Designing a minibinder against a plant replication factor C domain

The chemical problem at this site was to cover a greasy patch while accommodating the charges around it. The target, a replication factor C C-terminal domain-containing protein from flowering plants (Mesangiospermae), presented a helical surface where hydrocarbon side chains lay among acids and lysines.

Target sequence: MSNRVLYICKEEGIHLDAEGLSTLSTISQGDLRRAITYLQSAARLFGSSISSKDLISVSGIVPAEVVEALLKACKSGNFDLANKEVNNFIAEGYPVSQMLTQLFEAIVEEKDISDEQKARISKKLGEADKCLVDGADEYLQLLAVVSNTIQALCNMPEGFA

Starting binder: QSLEEILKFLLKKEFKKYNFPNYIFYYFFYELLLLSSKNESKKEMIEFVEDFFEDYEKEKKKQ

Predicted complex (target, then binder):
């Protein structure tokens, strides 16, 4: 594990000290794929110099499979399925702001989603995150984002009733 | 792609420096994606990015 992690750090231009490497090993529980995921997530959020604190912060990262399931539900256009994924996510106790970030990253990387669709989703993410900062309900804001994402991906007019 | 190059630059250097609230980041990307959807040049998108950080710096300093 350690040799593979150090190699990836060198290839990606990531600085990880011995304390950080130990922390990564602990939170990944010996799973190299998890370790790489945490490392890449931390680099995306905190930049190329990654501390133990940065890695601990990302250990509350939403599992990729949860993010993928929600995105898949959104792409299907099925509001009932997406709502079930939202309820499951909320029950897990992850921060909604973290899900918004990871959902956006997944959407940006989708080649089948147009820049206009991505813009529509990004605008709603801004509105929702602003509301969360102002103390709005996390469940309602995530549901609003998911609803908007479905509408954008299905090219529905805004405010569709 | 030009949007991915701009993302890489921002994530690697500038955003760590400024510690933006997430909603600022999402609005910033909304504007950038609109420019991209209208086939604006890579140069124009870079200029938007530079102007954004310059304006944000002015607001943070309280002049």
């Amino acid at each position: 594990m350690s040799n593979r992690v150090l190699y990836i750090c060198k290839e990606e231009g990531i600085h990880l000290d011995a304390e950080g490497l130990s922390t990564l090993s602990t939170i990944s529980q010996g799973d190299l794929r998890r370790a790489i995921t945490y490392l890449q997530s931390a680099a995306r959020l905190f930049g190329s110099s990654i501390s133990s604190k940065d890695l601990i912060s990302v250990s509350g990262i939403v599992p990729a499979e949860v993010v993928e399931a929600l995105l898949k539900a959104c792409k299907s256009g099925n509001f009932d399925l997406a709502n079930k994924e939202v309820n499951n996510f909320i029950a897990e106790g992850y921060p909604v702001s973290q899900m918004l970030t990871q959902l956006f990253e997944a959407i940006v990387e989708e080649k089948d989603i147009s820049d206009e669709q991505k813009a529509r989703i990004s605008k709603k993410l801004g509105e929702a995150d602003k509301c969360l900062v102002d103390g709005a309900d996390e469940y309602l804001q995530l549901l609003a984002v998911v609803s908007n994402t479905i509408q954008a991906l299905c090219n529905m007019p805004e405010g569709f009733a | 792609q030009s949007l991915e190059e701009i993302l890489k630059f921002l994530l690697k250097k500038e955003f760590k420096k400024y510690n933006f609230p997430n909603y600022i980041f999402y609005y910033f990307f909304y504007e950038l994606l609109l420019l991209s959807s209208k086939n604006e040049s890579k140069k124009e998108m870079i200029e938007f990015v530079e102007d954004f950080f310059e304006d944000y710096e002015k607001e943070k300093k309280k002049q």

The 63-residue binder initially met this surface with its second helix. Below, residues numbered 97 and higher belong to the target, and lower numbers to the binder. All structures and effects on binding came from computational prediction, and none was measured. Each design was built on and compared with the template, the best sequence up to that point.

Design 1. Y30L/S36I changed a tyrosine that lay against target A119, S122 and K123, and a serine that hydrogen-bonded to D115. It scored far below the template and was dropped. No reliable pose emerged. Isoleucine could not supply the serine's hydrogen bond, a possible cost that could not be separated from the change at position 30.

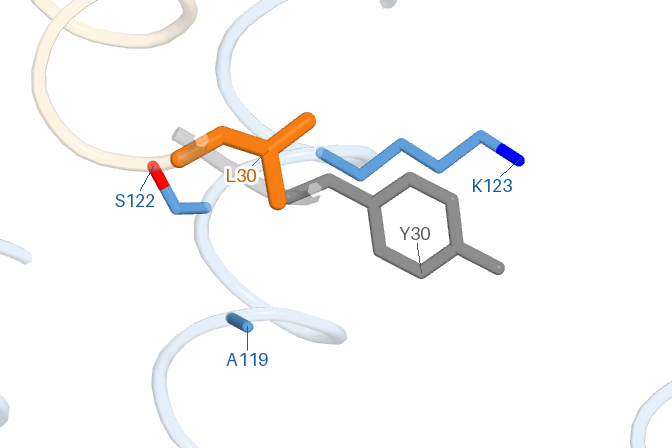
Y30L beside A119, S122 and K123, with the old side chain in gray, the new one in orange and target residues in blue. Throughout, dashed lines are the polar contacts of just the one model drawn; only those that persist from model to model count as bonds in the text.

Design 2. In Y23V/L33F, the tyrosine had covered target G126, D129, K130 and V133, and the leucine had touched D115, K118 and A119. The pair was predicted to be harmless but no improvement, so the template stayed. V23 kept only a backbone hydrogen bond to D129, and Y27 lost its packing on E127, while F33 additionally reached F104 and V108. Gains and losses may have cancelled.

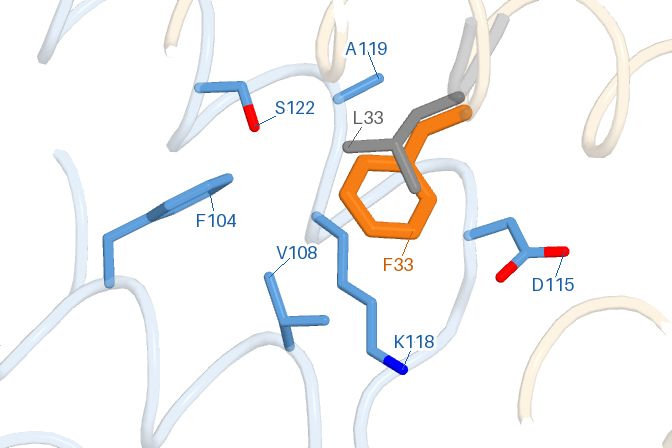
L33F among target F104, V108, D115, K118 and A119.

Design 3. Y23N/Y26N replaced Y23 together with a ring that hydrogen-bonded to target T101 and packed against F104, L125, G126 and D129. The design underperformed badly in silico and was discarded. Its placement was uncertain. Asparagine was probably too short and polar to replace so much aromatic surface.

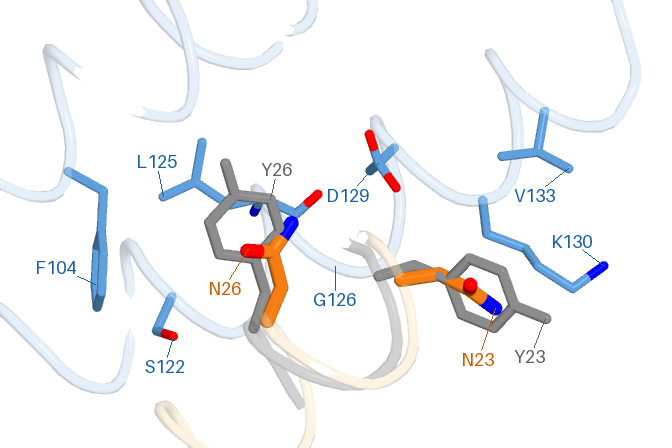
Y23N/Y26N laid onto the earlier pose, near target F104, L125, G126, D129 and V133.

Design 4. N22T/Y26T/S36T altered N22, which grazed target S97, T101 and D129, along with the T101 partner Y26 and the D115 partner S36. It was predicted to weaken binding greatly and was not kept. The model found no dependable arrangement. Losing the Y26 ring, as in design 3, was a plausible but unisolated cause.

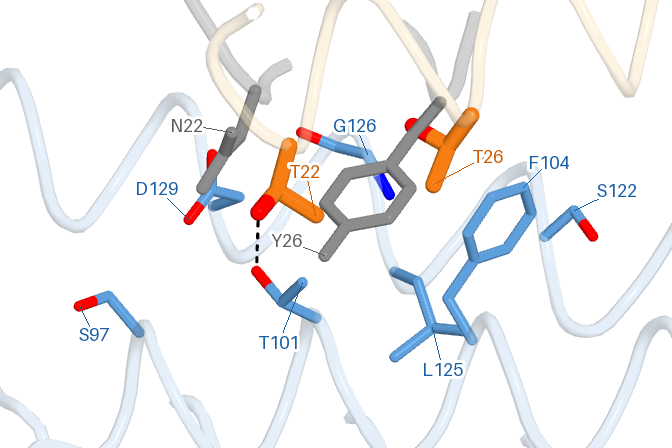
N22T/Y26T near target S97, T101, F104, L125 and D129.

Design 5. Y27F/L33F removed the hydroxyl from a tyrosine that touched target G126 and E127 and hydrogen-bonded to the E127 backbone, and enlarged the leucine beside K118 and A119. This pair outperformed the template in silico and replaced it. F27 kept the packing without the hydrogen bond, and F33 reached F104 and V108. Elsewhere, E4 gained a salt bridge to K111, and Y26 lost a backbone hydrogen bond to S122. Fuller coverage of the greasy patch, this time with Y23 intact, may have helped.

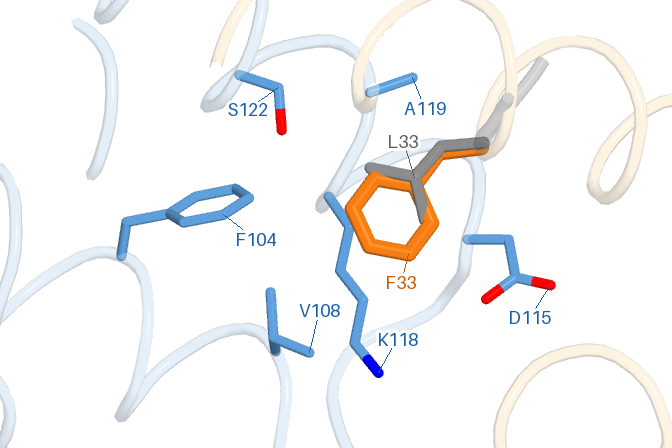
L33F with target F104, V108, K118 and A119.

Design 6. N22Q/S37A lengthened the asparagine that skimmed target D129 and trimmed a serine resting on D115 and E116. It scored level with the template, which was retained. Q22 now packed on D129, A37 kept the serine's contacts, Y26 hydrogen-bonded to the L100 backbone, and F33 touched D115. The added contacts brought no evident benefit.

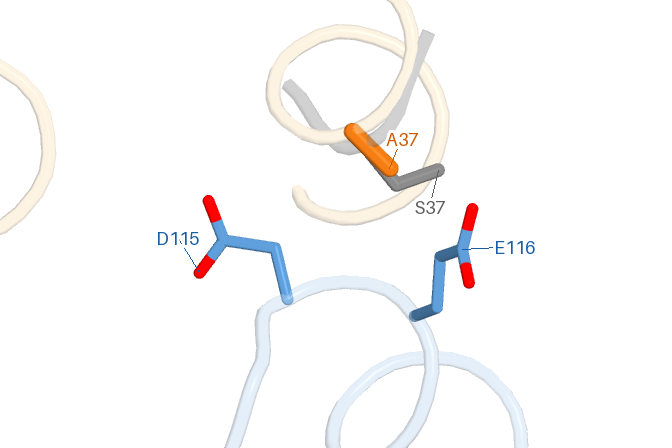
S37A beside target D115 and E116.

Design 7. E5R/S37A reversed a first-helix charge with no steady target partner and again trimmed the serine by D115 and E116. The predicted effect was neutral, and neither mutation was adopted. R5 found no lasting partner either. A37 packed as serine had and F33 touched D115, while the bridge from E4 to K111 disappeared.

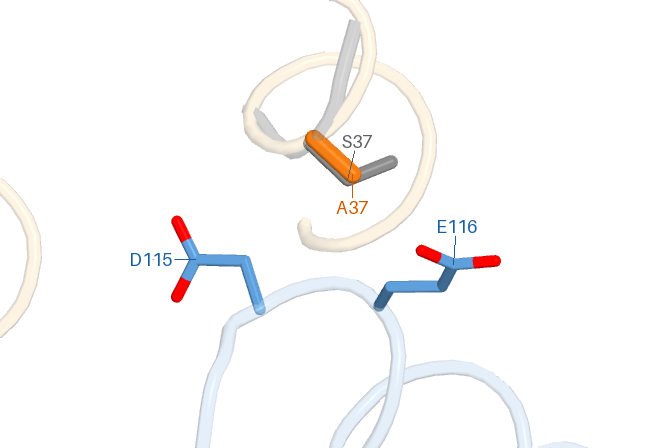
S37A next to target D115 and E116.

Design 8. K8V/F29M/Y30A changed a lysine with no stable target contact, a phenylalanine on F104, and the tyrosine over A119, S122 and K123. The trio was predicted to strengthen binding and became the template. V8 packed on F104 and V108, M29 stayed on F104, and A30 still touched S122 and K123. K12 formed a salt bridge with E105, while E4 traded K111 for K118, coming close to the like-charged D115. Closer engagement of the first helix may have explained the gain.

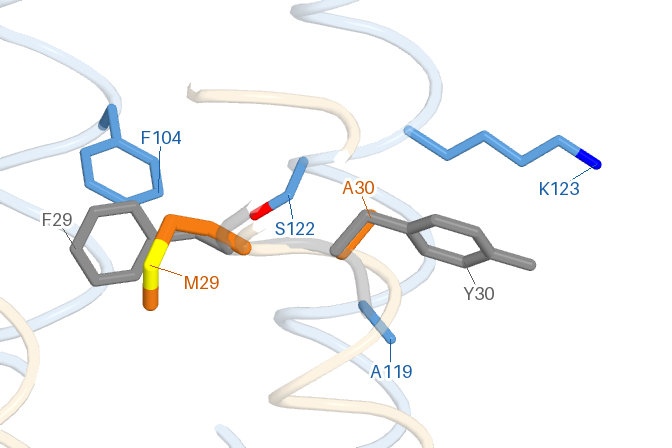
F29M/Y30A against target F104, A119, S122 and K123.

Design 9. K12Y/A30Y/F33A removed the lysine paired with target E105, restored tyrosine beside S122 and K123, and cut away the ring on F104, V108, K118 and A119. It scored far below the template and was set aside. No trustworthy complex was obtained. Since earlier templates had accommodated Y30, the lost salt bridge and ring were the likelier causes.

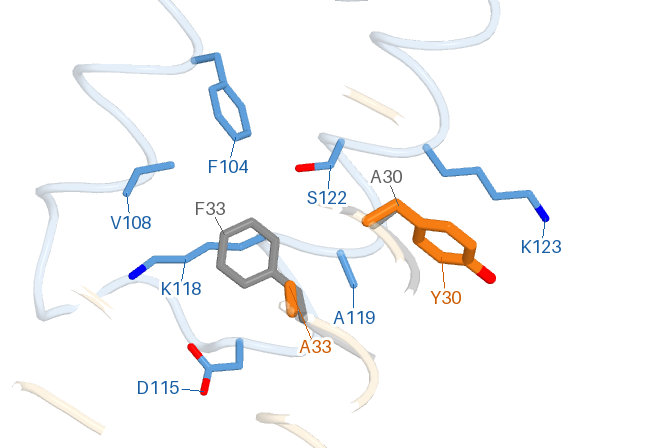
A30Y/F33A near target F104, V108, K118, A119, S122 and K123.

Design 10. E5R/E31D changed a glutamate that now brushed target V108 and E109, and shortened another that had no steady contact. The pair was predicted to be helpful and was carried forward. R5 packed against E109, D31 stayed out of contact, and E4 left both K118 and D115. Arginine plausibly suited its acidic neighbour, which it had not reached in design 7, although D31 could also have contributed.

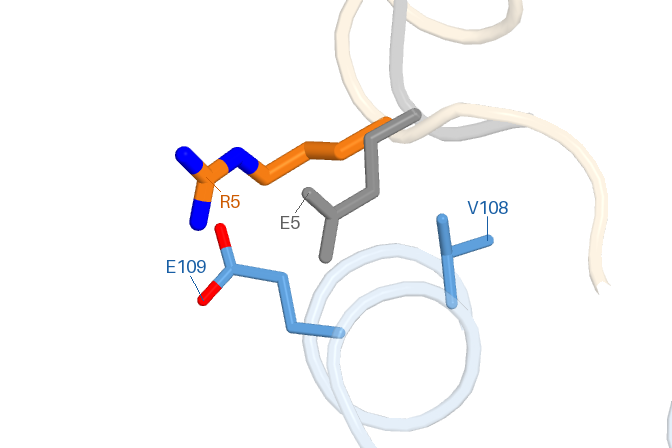
E5R beside target V108 and E109.

Design 11. R5E/Y23Q returned an acid to the position touching target E109 and replaced the ring over G126, D129, K130 and V133. In silico it underperformed the template by a wide margin and was rejected. The pose was unreliable. Charge repulsion and lost ring packing may have combined, though design 2 had tolerated valine at position 23 alongside L33F.

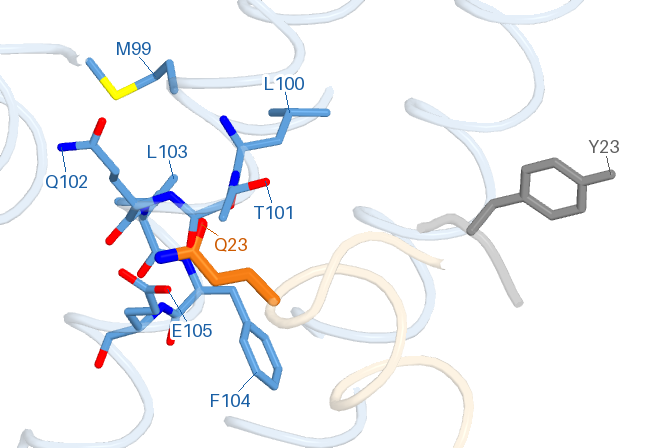
Y23Q laid onto the earlier pose, with target residues M99 through E105 drawn.

Design 12. L11T/S37A changed a first-helix leucine with no steady target contact and the serine on D115 and E116. It scored above the template and took its place. T11 made no lasting contact and A37 packed as before, so the contacts did not explain the gain. Alanine generally favors helices, but both earlier designs containing S37A had been neutral.

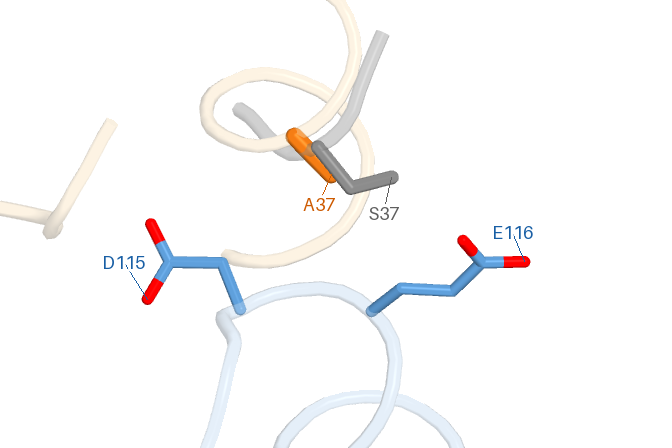
S37A alongside target D115 and E116.

Design 13. F28V/E59I altered residues in the second and third helices, neither in regular contact with the target. The pair was predicted to be very harmful and was abandoned. The replacements made no steady contacts either. Branched side chains may have disturbed the binder's own helices, but the interface offered no explanation.

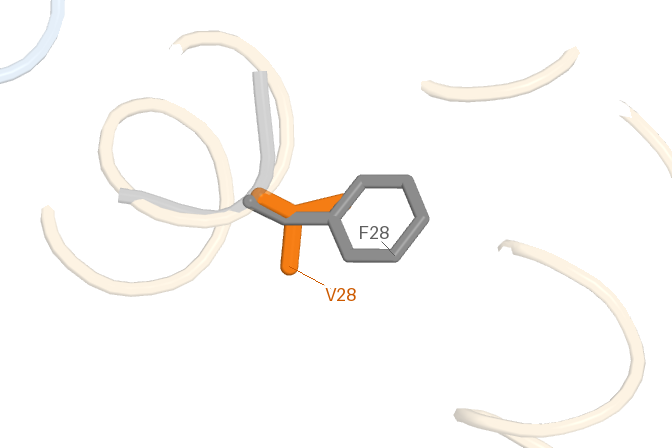
F28V, with no target residue close enough to draw.

Design 14. E4A/S36M removed a loop glutamate, by now without a steady partner, and the serine hydrogen-bonded to target D115. It scored far below the template, which stood. A4 made no stable contact, and M36 touched D115 without the hydrogen bond. A nonpolar side chain was probably a poor neighbour for that carboxylate.

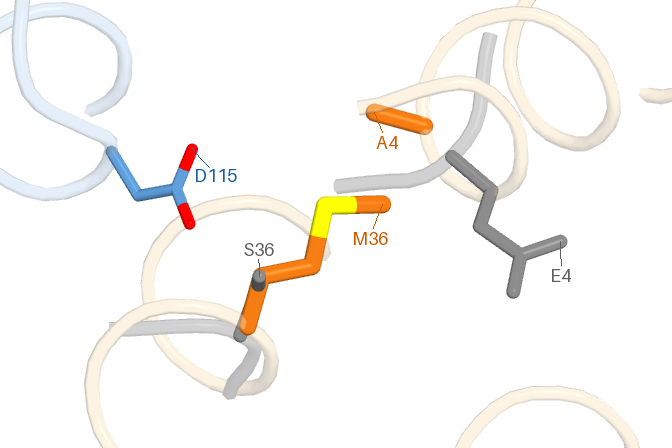
E4A/S36M with target D115.

Design 15. S36M/E54L replaced the same D115 partner along with a third-helix glutamate that lacked target contacts. It was predicted to weaken binding and was not adopted. M36 again packed without hydrogen bonding, and L54 stayed off the interface. The repeated loss supported a role for the serine hydroxyl without isolating it.

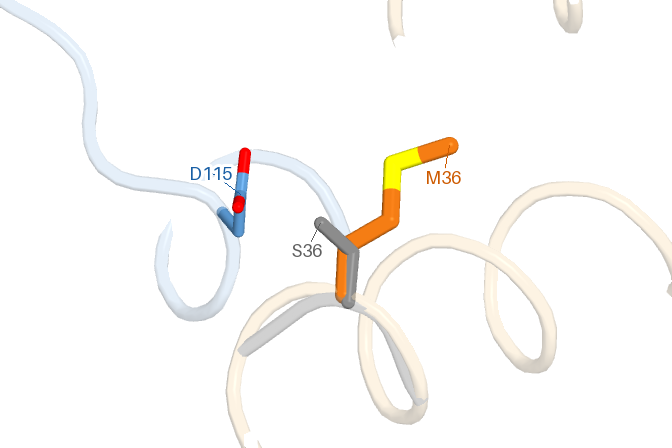
S36M against target D115.

Design 16. E4A/E47Q neutralized acids in the opening loop and third helix, neither steadily touching the target. The design underperformed severely in silico, leaving the template unchanged. Neither new residue engaged the target, and F33 gained a contact with V108, which did not account for the drop. E4A was shared with design 14, hinting at an indirect role for E4.

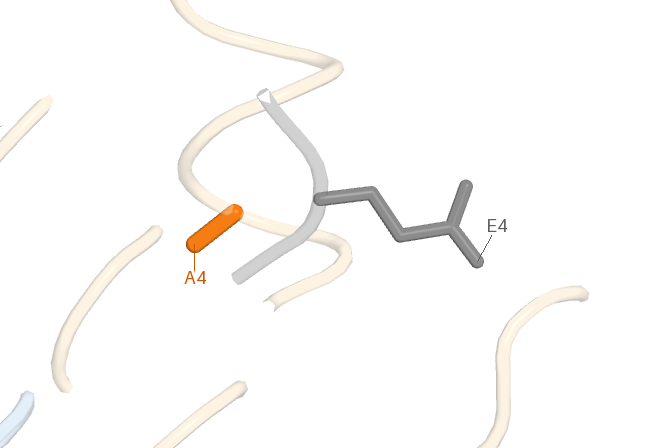
E4A with the old binder laid onto the new pose, and no target residue near enough to draw.

The best overall was design 12, carrying E5R/K8V/L11T/Y27F/F29M/Y30A/E31D/L33F/S37A. It scored far above the starting binder, with a confidently predicted interface.

Final binder: QSLERILVFLTKKEFKKYNFPNYIFYFFMADLFLLSAKNESKKEMIEFVEDFFEDYEKEKKKQ

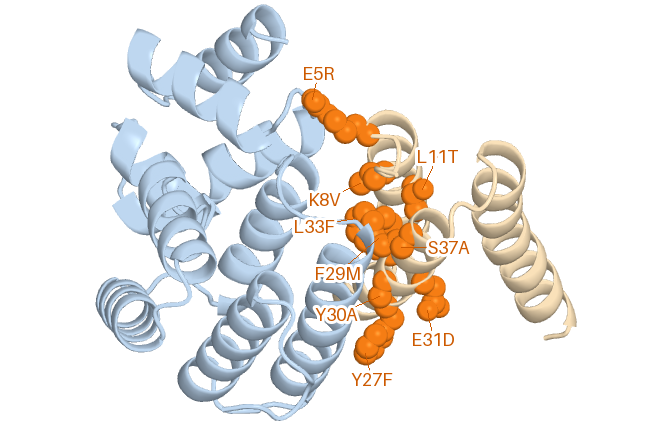
The final complex, with the target in pale blue, the binder in pale orange and side chains that differ from the start as orange spheres.

Because mutations always came in groups, the lessons for single positions remained inferences. The predictions favored nonpolar coverage of target F104 and V108, supplied collectively by binder V8, F25, M29 and F33. They favored tyrosine at 26, packing on F104 and L125 while hydrogen-bonding to T101, and rings at 23 and 27 over the stretch around G126, with no need for a hydroxyl at 27. Alanine sufficed at 30 and 37.

Around that core, the predictions favored positive side chains at 5 and 12, forming salt bridges with target E109 and E105, and serine at 36 to hydrogen-bond with D115. They disfavored designs with small or polar replacements for Y26, amides at 23, alanine at 33, or larger residues at 36. They also argued for caution with E4 and F28, whose replacement accompanied large predicted losses even though neither steadily touched the target in the final model.